Nanobody design against a Georgenia acetyltransferase

The target was a GNAT family acetyltransferase from Georgenia. The site was an alanine-rich helical face, together with the loop preceding it and a stretch of loops and short helical turns beyond it.

Target sequence: MTSESSTRAPGRPVRLIEGQAASERAARALAAYFAELDQRFEGGFEQDLLERVPPEEVTPPHGDFLLVTELGTGKVLGCGGVRVLDEGTVELRRMWLVPDVRGQGLGRFLLRALENRARALGGRRVVLSLNRALTEARALYESAGYEPVDAFEENPYVDLFLGKEL

Starting nanobody: EVQLAESGGGLVEPGGSLRLSCAASGRVSSIIRLGWGRQAPGKQRELVATITVLGSTNYVDSVKGRFTISRDNAKNTVYLQMNSLKPEDTAVYYCNARHLVNDYYIGDSWGQGTQVTVSS

Here is the predicted structure of the unmutated complex.
Amino acid sequence: MTSESSTRAPGRPVRLIEGQAASERAARALAAYFAELDQRFEGGFEQDLLERVPPEEVTPPHGDFLLVTELGTGKVLGCGGVRVLDEGTVELRRMWLVPDVRGQGLGRFLLRALENRARALGGRRVVLSLNRALTEARALYESAGYEPVDAFEENPYVDLFLGKEL
Amino acid sequence: EVQLAESGGGLVEPGGSLRLSCAASGRVSSIIRLGWGRQAPGKQRELVATITVLGSTNYVDSVKGRFTISRDNAKNTVYLQMNSLKPEDTAVYYCNARHLVNDYYIGDSWGQGTQVTVSS
Repeated sequence: MTSESSTRAPGRPVRLIEGQAASERAARALAAYFAELDQRFEGGFEQDLLERVPPEEVTPPHGDFLLVTELGTGKVLGCGGVRVLDEGTVELRRMWLVPDVRGQGLGRFLLRALENRARALGGRRVVLSLNRALTEARALYESAGYEPVDAFEENPYVDLFLGKEL
Repeated sequence: EVQLAESGGGLVEPGGSLRLSCAASGRVSSIIRLGWGRQAPGKQRELVATITVLGSTNYVDSVKGRFTISRDNAKNTVYLQMNSLKPEDTAVYYCNARHLVNDYYIGDSWGQGTQVTVSS
């Protein structure tokens, strides 16, 4: 029985697409990400889930936004973004997979891709905030070597801040 | 931009039913959630039913079991089936879309409203 590792290919044929900050496919994936947050926090009709990140912060050279798509169909299976916070530190944001593809190693694959992108942007360290509504992600980050770090933002939806040296 | 066009309002007796429709157009790929709000005379507008693009629905307590929100993805249309209507449901009903603005900000769009009057 082999264990999952960050270097394994996913069990499903996929394609990673970079530079997607402005694409309509990325907008659709991001809308689905925010829809899941809306569902999980509360069914609040007036809940403002606004996260204000200027577009240039997720566009090269300041960041990037990636899609994972199913090979053959082109269906978007997930997304994630990175942005440079300061010299050597890159923040991972908005990592999301469609629910029906979770638990198949694709999360580890996407995380590794985002870490490689962070490295390419000059990152020596990746940080992230763990949204309390997305509790399943904690195990993924911890198994990938992320550890608690000091808070780098004020956010009422965040349980924990994590970081990893690249 | 997302544009919204409502229809289906009218006058109905207590206990009656109406079905509201709202067609969304424009940048529909950016839509996070669709819904219906209402504004009764002298009151603040309130959302009463929502449906996310992932299919999750939510209702305020005063309409649970009587109102059903649904959507037709192919037509980008959201519906509100209102049953067992009460005089207290009298209001202008507005379609609502929560959507991405400039890919990184979230905003709301509202339709022009359709009057629903429940009168004995």

Residues are numbered sequentially along each chain, not by an antibody scheme. All structures were predicted and all outcomes came from scoring their interfaces, with nothing confirmed by experiment.

In the starting design, CDR1 lay along the target helix from E24 to D38, and CDR2 covered its far end around A35 and Q39. In CDR3, L100 rested on target A27, L30, A31 and F34, while Y104, Y105 and I106 reached the target segment from L50 to V58.

The first variant, L54F in CDR2, was predicted to bind far more weakly than the start. The leucine had fitted against target A32, A35, E36 and Q39, whereas with phenylalanine the model could not place the nanobody reliably. The larger, rigid ring may have been a poor fit for this helical surface, though no dependable structure was available to show it.

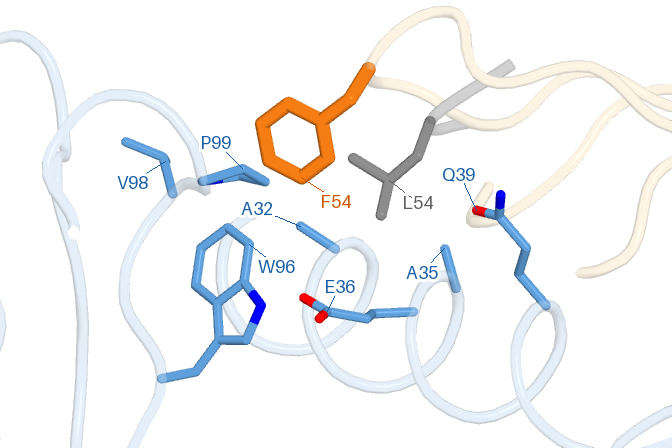
L54F, with the old side chain in gray, the new one in orange and target residues, including A32, A35, E36 and Q39, in blue. These views use one predicted model apiece and draw its polar contacts as dashes; the text follows the consensus of the predictions, so the two can differ.

D103F in CDR3 was expected to enhance affinity, and it became the working design. The aspartate had only grazed target A21, A22, A27, L30 and R94. Phenylalanine settled against target A21, A26, A27, L30 and F65, although binder L54 lost its contact with target A32. This largely nonpolar patch probably suited a neutral ring better than a carboxylate, which is costly to strip of water.

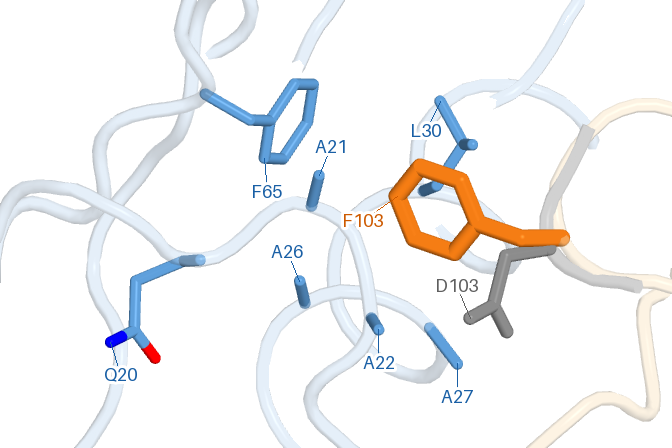
D103F among target A21, A26, A27, L30 and F65.

T52N in CDR2 left the score about level and was not kept. Asparagine preserved the threonine's hydrogen bond to target Q39 and packed against A35 instead of Q39, while binder L54 also lost its contact with Q39. Either small polar side chain seemed able to serve the glutamine.

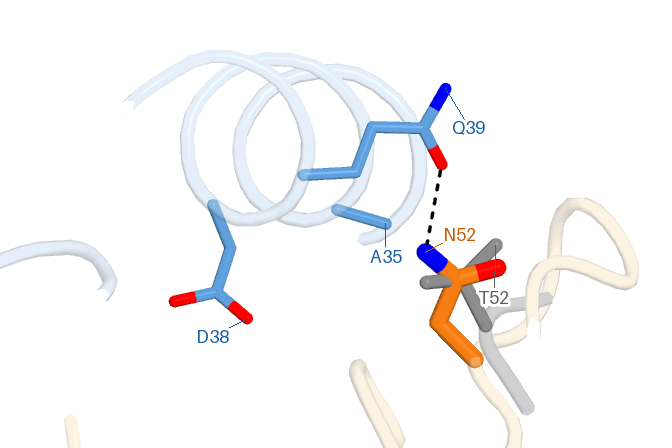
T52N beside target A35, D38 and Q39.

R98K in CDR3 was superior by the score and was carried forward. Like arginine, lysine formed a salt bridge with target D38 and a hydrogen bond to the backbone of F45. The only added contact lay elsewhere, between binder F103 and target P55. The slimmer charged group may have let the loop settle differently, but its own contacts did not explain the gain.

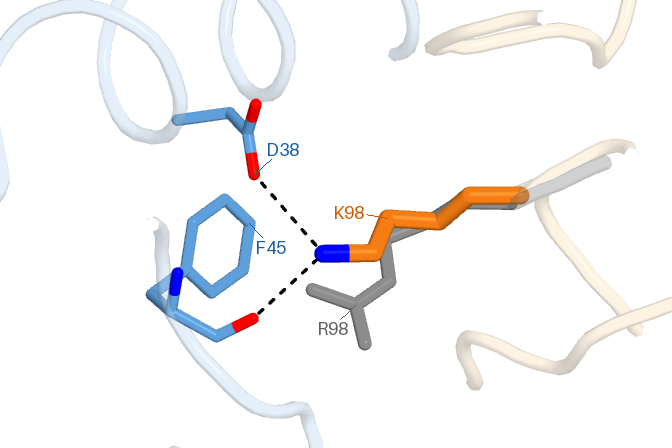
R98K with target D38 and F45.

The next variant combined S29A, S56G, F103N and Y104S, and was more likely to bind, by the model. In CDR1, alanine kept the serine's packing against target E24 but gave up the hydrogen bond to it and the contact with R28. In CDR2, G56 made a backbone hydrogen bond to target Q39 where serine had packed, and binder L54 lost contact with that glutamine.

In CDR3, F103 had been lying against target A21, L30 and P55. Asparagine instead hydrogen-bonded to the target backbone at A21 and S23 and packed against A22 and A27. Binder Y104 had covered target V53, P54 and P55, with a backbone hydrogen bond to Q47, whereas serine paired its backbone with that of target V53. The loop thus traded aromatic packing for hydrogen bonds to the target's main chain, a plausible benefit, although this variant could not assign credit to any one mutation. All four entered the working design.

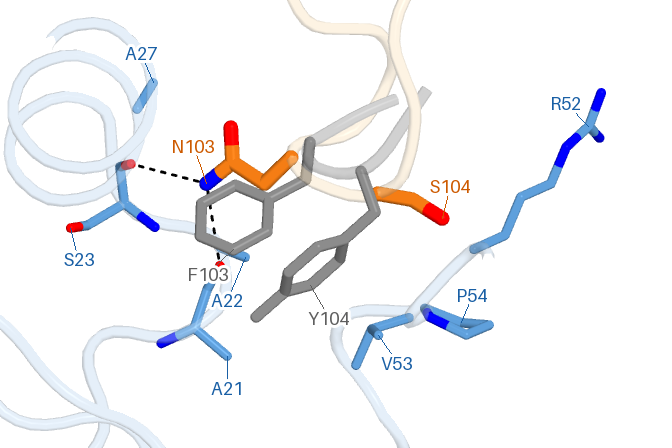
F103N and Y104S near target A21, A22, S23, A27, V53 and P54.

S30L in CDR1 made no appreciable difference to predicted affinity and was dropped. Serine had scarcely reached target A31, while leucine lay against A27 and R28. Other contacts shifted both ways: binder R27 gained a salt bridge with target E24, for example, as binder A29 lost its packing there. The gains and losses may have cancelled.

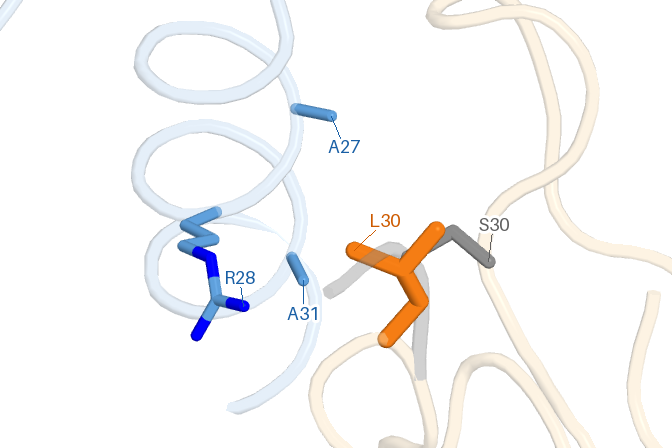
S30L next to target A27, R28 and A31.

Together, A29N, N103Y, S104P and Y105R were inferior by the score, and the working design stood. N29 exchanged packing on target E24 for a hydrogen bond to R28. Y103 reached target L30, V58 and F65 but lacked the asparagine's bonds to the target backbone. Proline, which has no backbone NH to donate, lost the pairing with target V53, and R105 gave up the tyrosine's packing against target R52. The missing CDR3 hydrogen bonds were a possible cause, but the four effects could not be separated.

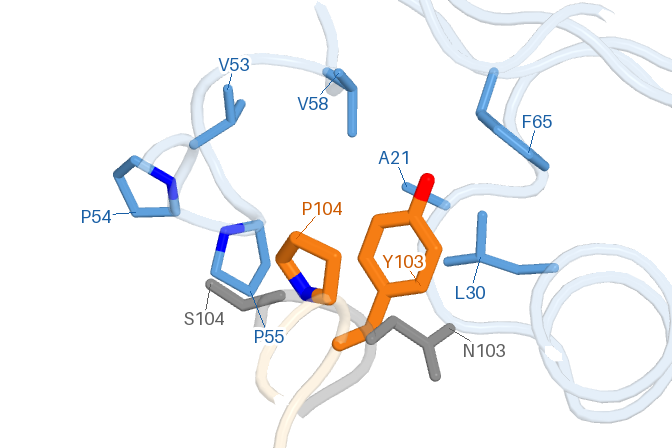
N103Y and S104P with target L30, V53, P55, V58 and F65.

T52N was tried again, now in the working design containing G56, and predicted binding was essentially unchanged. Both side chains touched target A35 and hydrogen-bonded to Q39, so the threonine's additional packing on Q39 appeared dispensable. Threonine stayed.

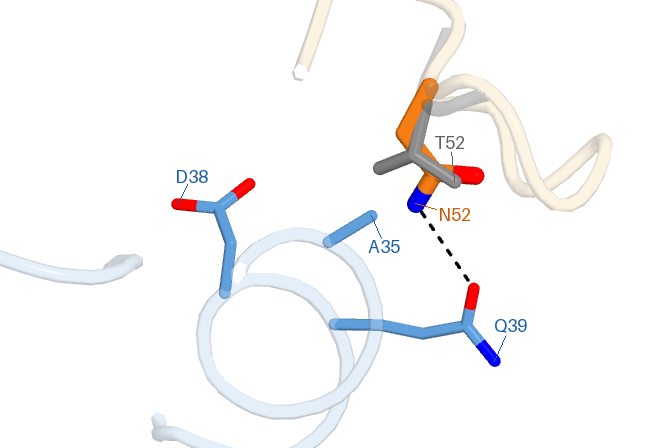
T52N alongside target A35, D38 and Q39.

A variant carrying A29W, T52S, G55V and S104Q was predicted to bind more weakly and was set aside. W29 lay against target E24 and R28, V55 against target Q39, and Q104 against target P55. However, the hydrogen bonds from binder positions 52 and 56 to target Q39 disappeared, as did the backbone pairing of position 104 with target V53. The added packing apparently did not repay these losses, though no single mutation could be blamed.

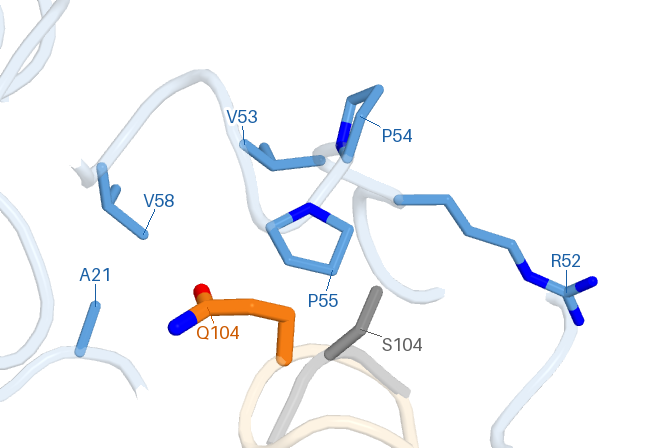
S104Q near target R52, V53, P54 and P55.

T57I in CDR2 was neutral by the score and was not adopted. Neither threonine nor isoleucine made lasting contact with the target, consistent with a position outside the interface.

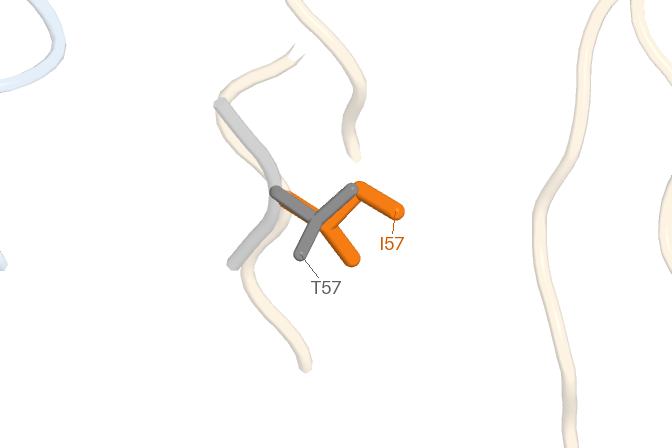
T57I, with no target residue near enough to be drawn.

With D108S in CDR3, the nanobody was about as likely to bind, by the model, and aspartate was retained. Its hydrogen bond to target Q47 dwindled to a marginal contact with serine, while the backbones of binder N103 and S104 gained hydrogen bonds to target R94. Either the Q47 bond was worth little or the new bonds offset its loss.

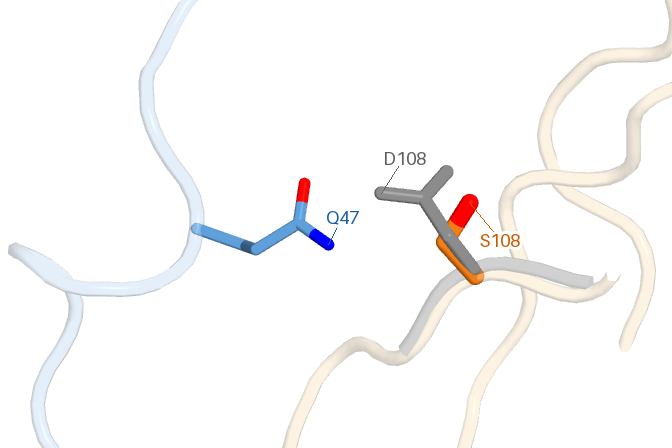
D108S beside target Q47.

The combination of I32R, N103V, S104Y and I106F was expected to reduce affinity sharply and went no further. It yielded no trustworthy arrangement of the complex, so its contacts were unknown. In the working design, I32 had rested on target A31, F34 and A35, and I106 on target F34, F45, Q47 and L50. The variant put a charge on the first patch and a larger ring on the second, and removed the hydrogen-bonding amide at binder position 103. Any of the mutations could have contributed.

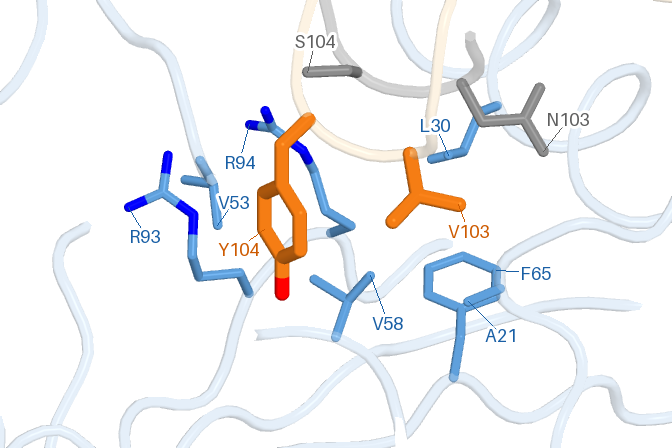
N103V and S104Y with target A21, L30, V53, F65 and R94.

R27G in CDR1 had little effect on the score and was not taken forward. The arginine had formed a salt bridge with target E24 in the starting design, but by now it only brushed target A27. Glycine made no persistent contact, and there was apparently little to lose.

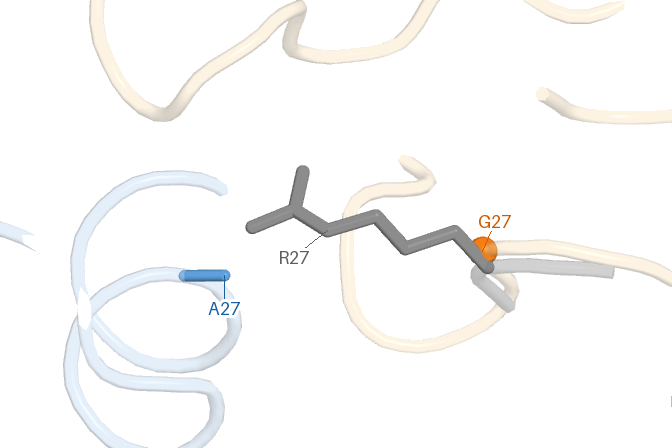
Binder R27G near target A27.

The charge reversal D108K left expected affinity much as it was, and the working design was unchanged. Lysine replaced the hydrogen bond to target Q47 with a salt bridge to E46. Taken with D108S, this suggested a tolerant position where acidic, neutral polar and basic side chains served about equally.

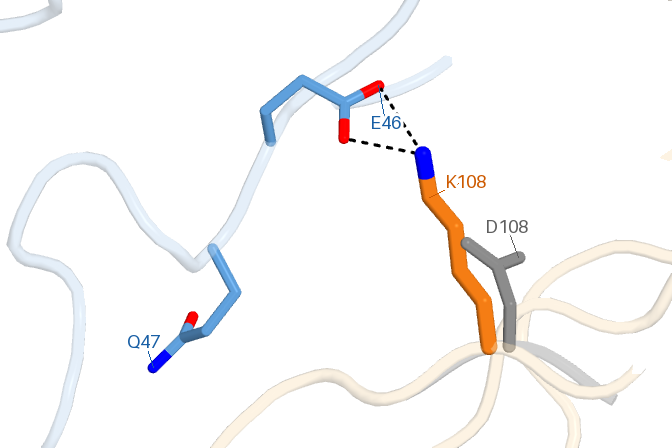
D108K with target E46 and Q47.

G56S, which restored the starting residue, was on a par with the working design by the score, and glycine remained. Serine packed against target Q39 in place of the glycine's backbone hydrogen bond. Elsewhere, binder L54 regained target Q39, binder N103 and S104 bonded to target R94, and binder T52 lost target A35. The reversion implied that S56G had contributed little to the earlier four-mutation gain.

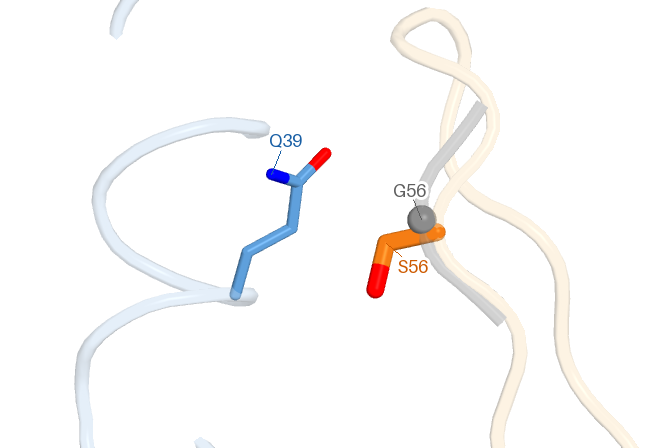
G56S next to target Q39.

N103H was less likely to bind, by the model, and was not kept. Histidine preserved the hydrogen bond to the backbone of target S23, packed against A21, A22, A26 and A27, and bonded through its own backbone to target R94. It lost the hydrogen bond to target A21, however, and binder S104 no longer paired with target V53. The ring may have shifted the loop enough to break bonds that mattered more than the extra packing.

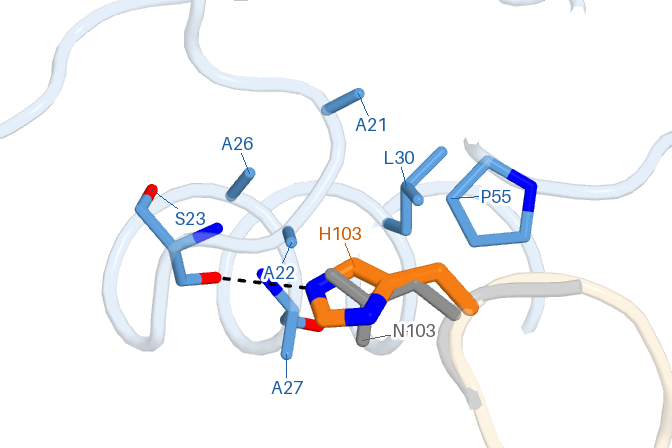
N103H among target A21, A22, S23, A26 and A27.

N103D, another return to a starting residue, was predicted to bind much more weakly, so asparagine stayed. Aspartate held no stable contact with the target, and the loss spread along CDR3: N102 left target P55, S104 left target V53, and I106 left target Q47. Aspartate is close to asparagine in size, but it is charged and cannot donate side-chain hydrogen bonds to backbone carbonyls. That difference probably unseated the loop, in keeping with the earlier gain on replacing D103.

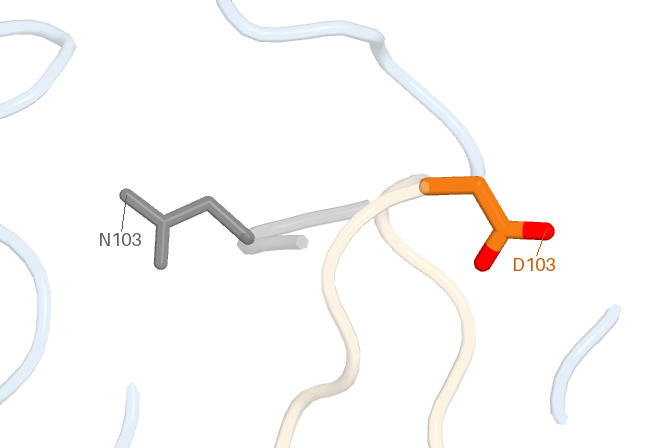
N103D, with the old binder overlaid on the new pose and no target residue close enough to be drawn.

The best design overall carried S29A, S56G, R98K, D103N and Y104S relative to the start. It was far superior to the starting nanobody by the score, and its interface was predicted with confidence.

Final nanobody: EVQLAESGGGLVEPGGSLRLSCAASGRVASIIRLGWGRQAPGKQRELVATITVLGGTNYVDSVKGRFTISRDNAKNTVYLQMNSLKPEDTAVYYCNAKHLVNNSYIGDSWGQGTQVTVSS

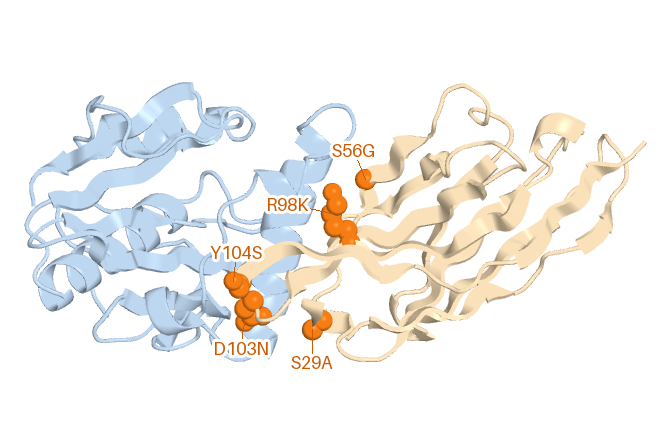
The whole final complex, with the target in pale blue, the binder in pale orange and the side chains that differ from the start as orange spheres.

The predictions favored a binder that covered the target helix with aliphatic side chains and secured the surroundings with polar bonds. Binder I32, L100 and I106 gathered around target F34, though none was tested alone, and L54 sat on target A32, A35 and E36. Target D38 was met by the positive charges of binder R33 and K98, with lysine preferred to arginine at 98. Threonine or asparagine at binder position 52 supplied a hydrogen bond to target Q39.

The clearest preference was at binder position 103, for a small neutral amide able to bond to the target backbone at A21 and S23, accompanied by S104 pairing with target V53. Binder positions 27, 30, 56, 57 and 108 tolerated the changes tried but gained nothing from them. The predictions argued against phenylalanine at 54 and against replacing N103 with histidine or, above all, aspartate. They also disfavored variants that added bulk while giving up the hydrogen bonds between CDR3 and the target backbone.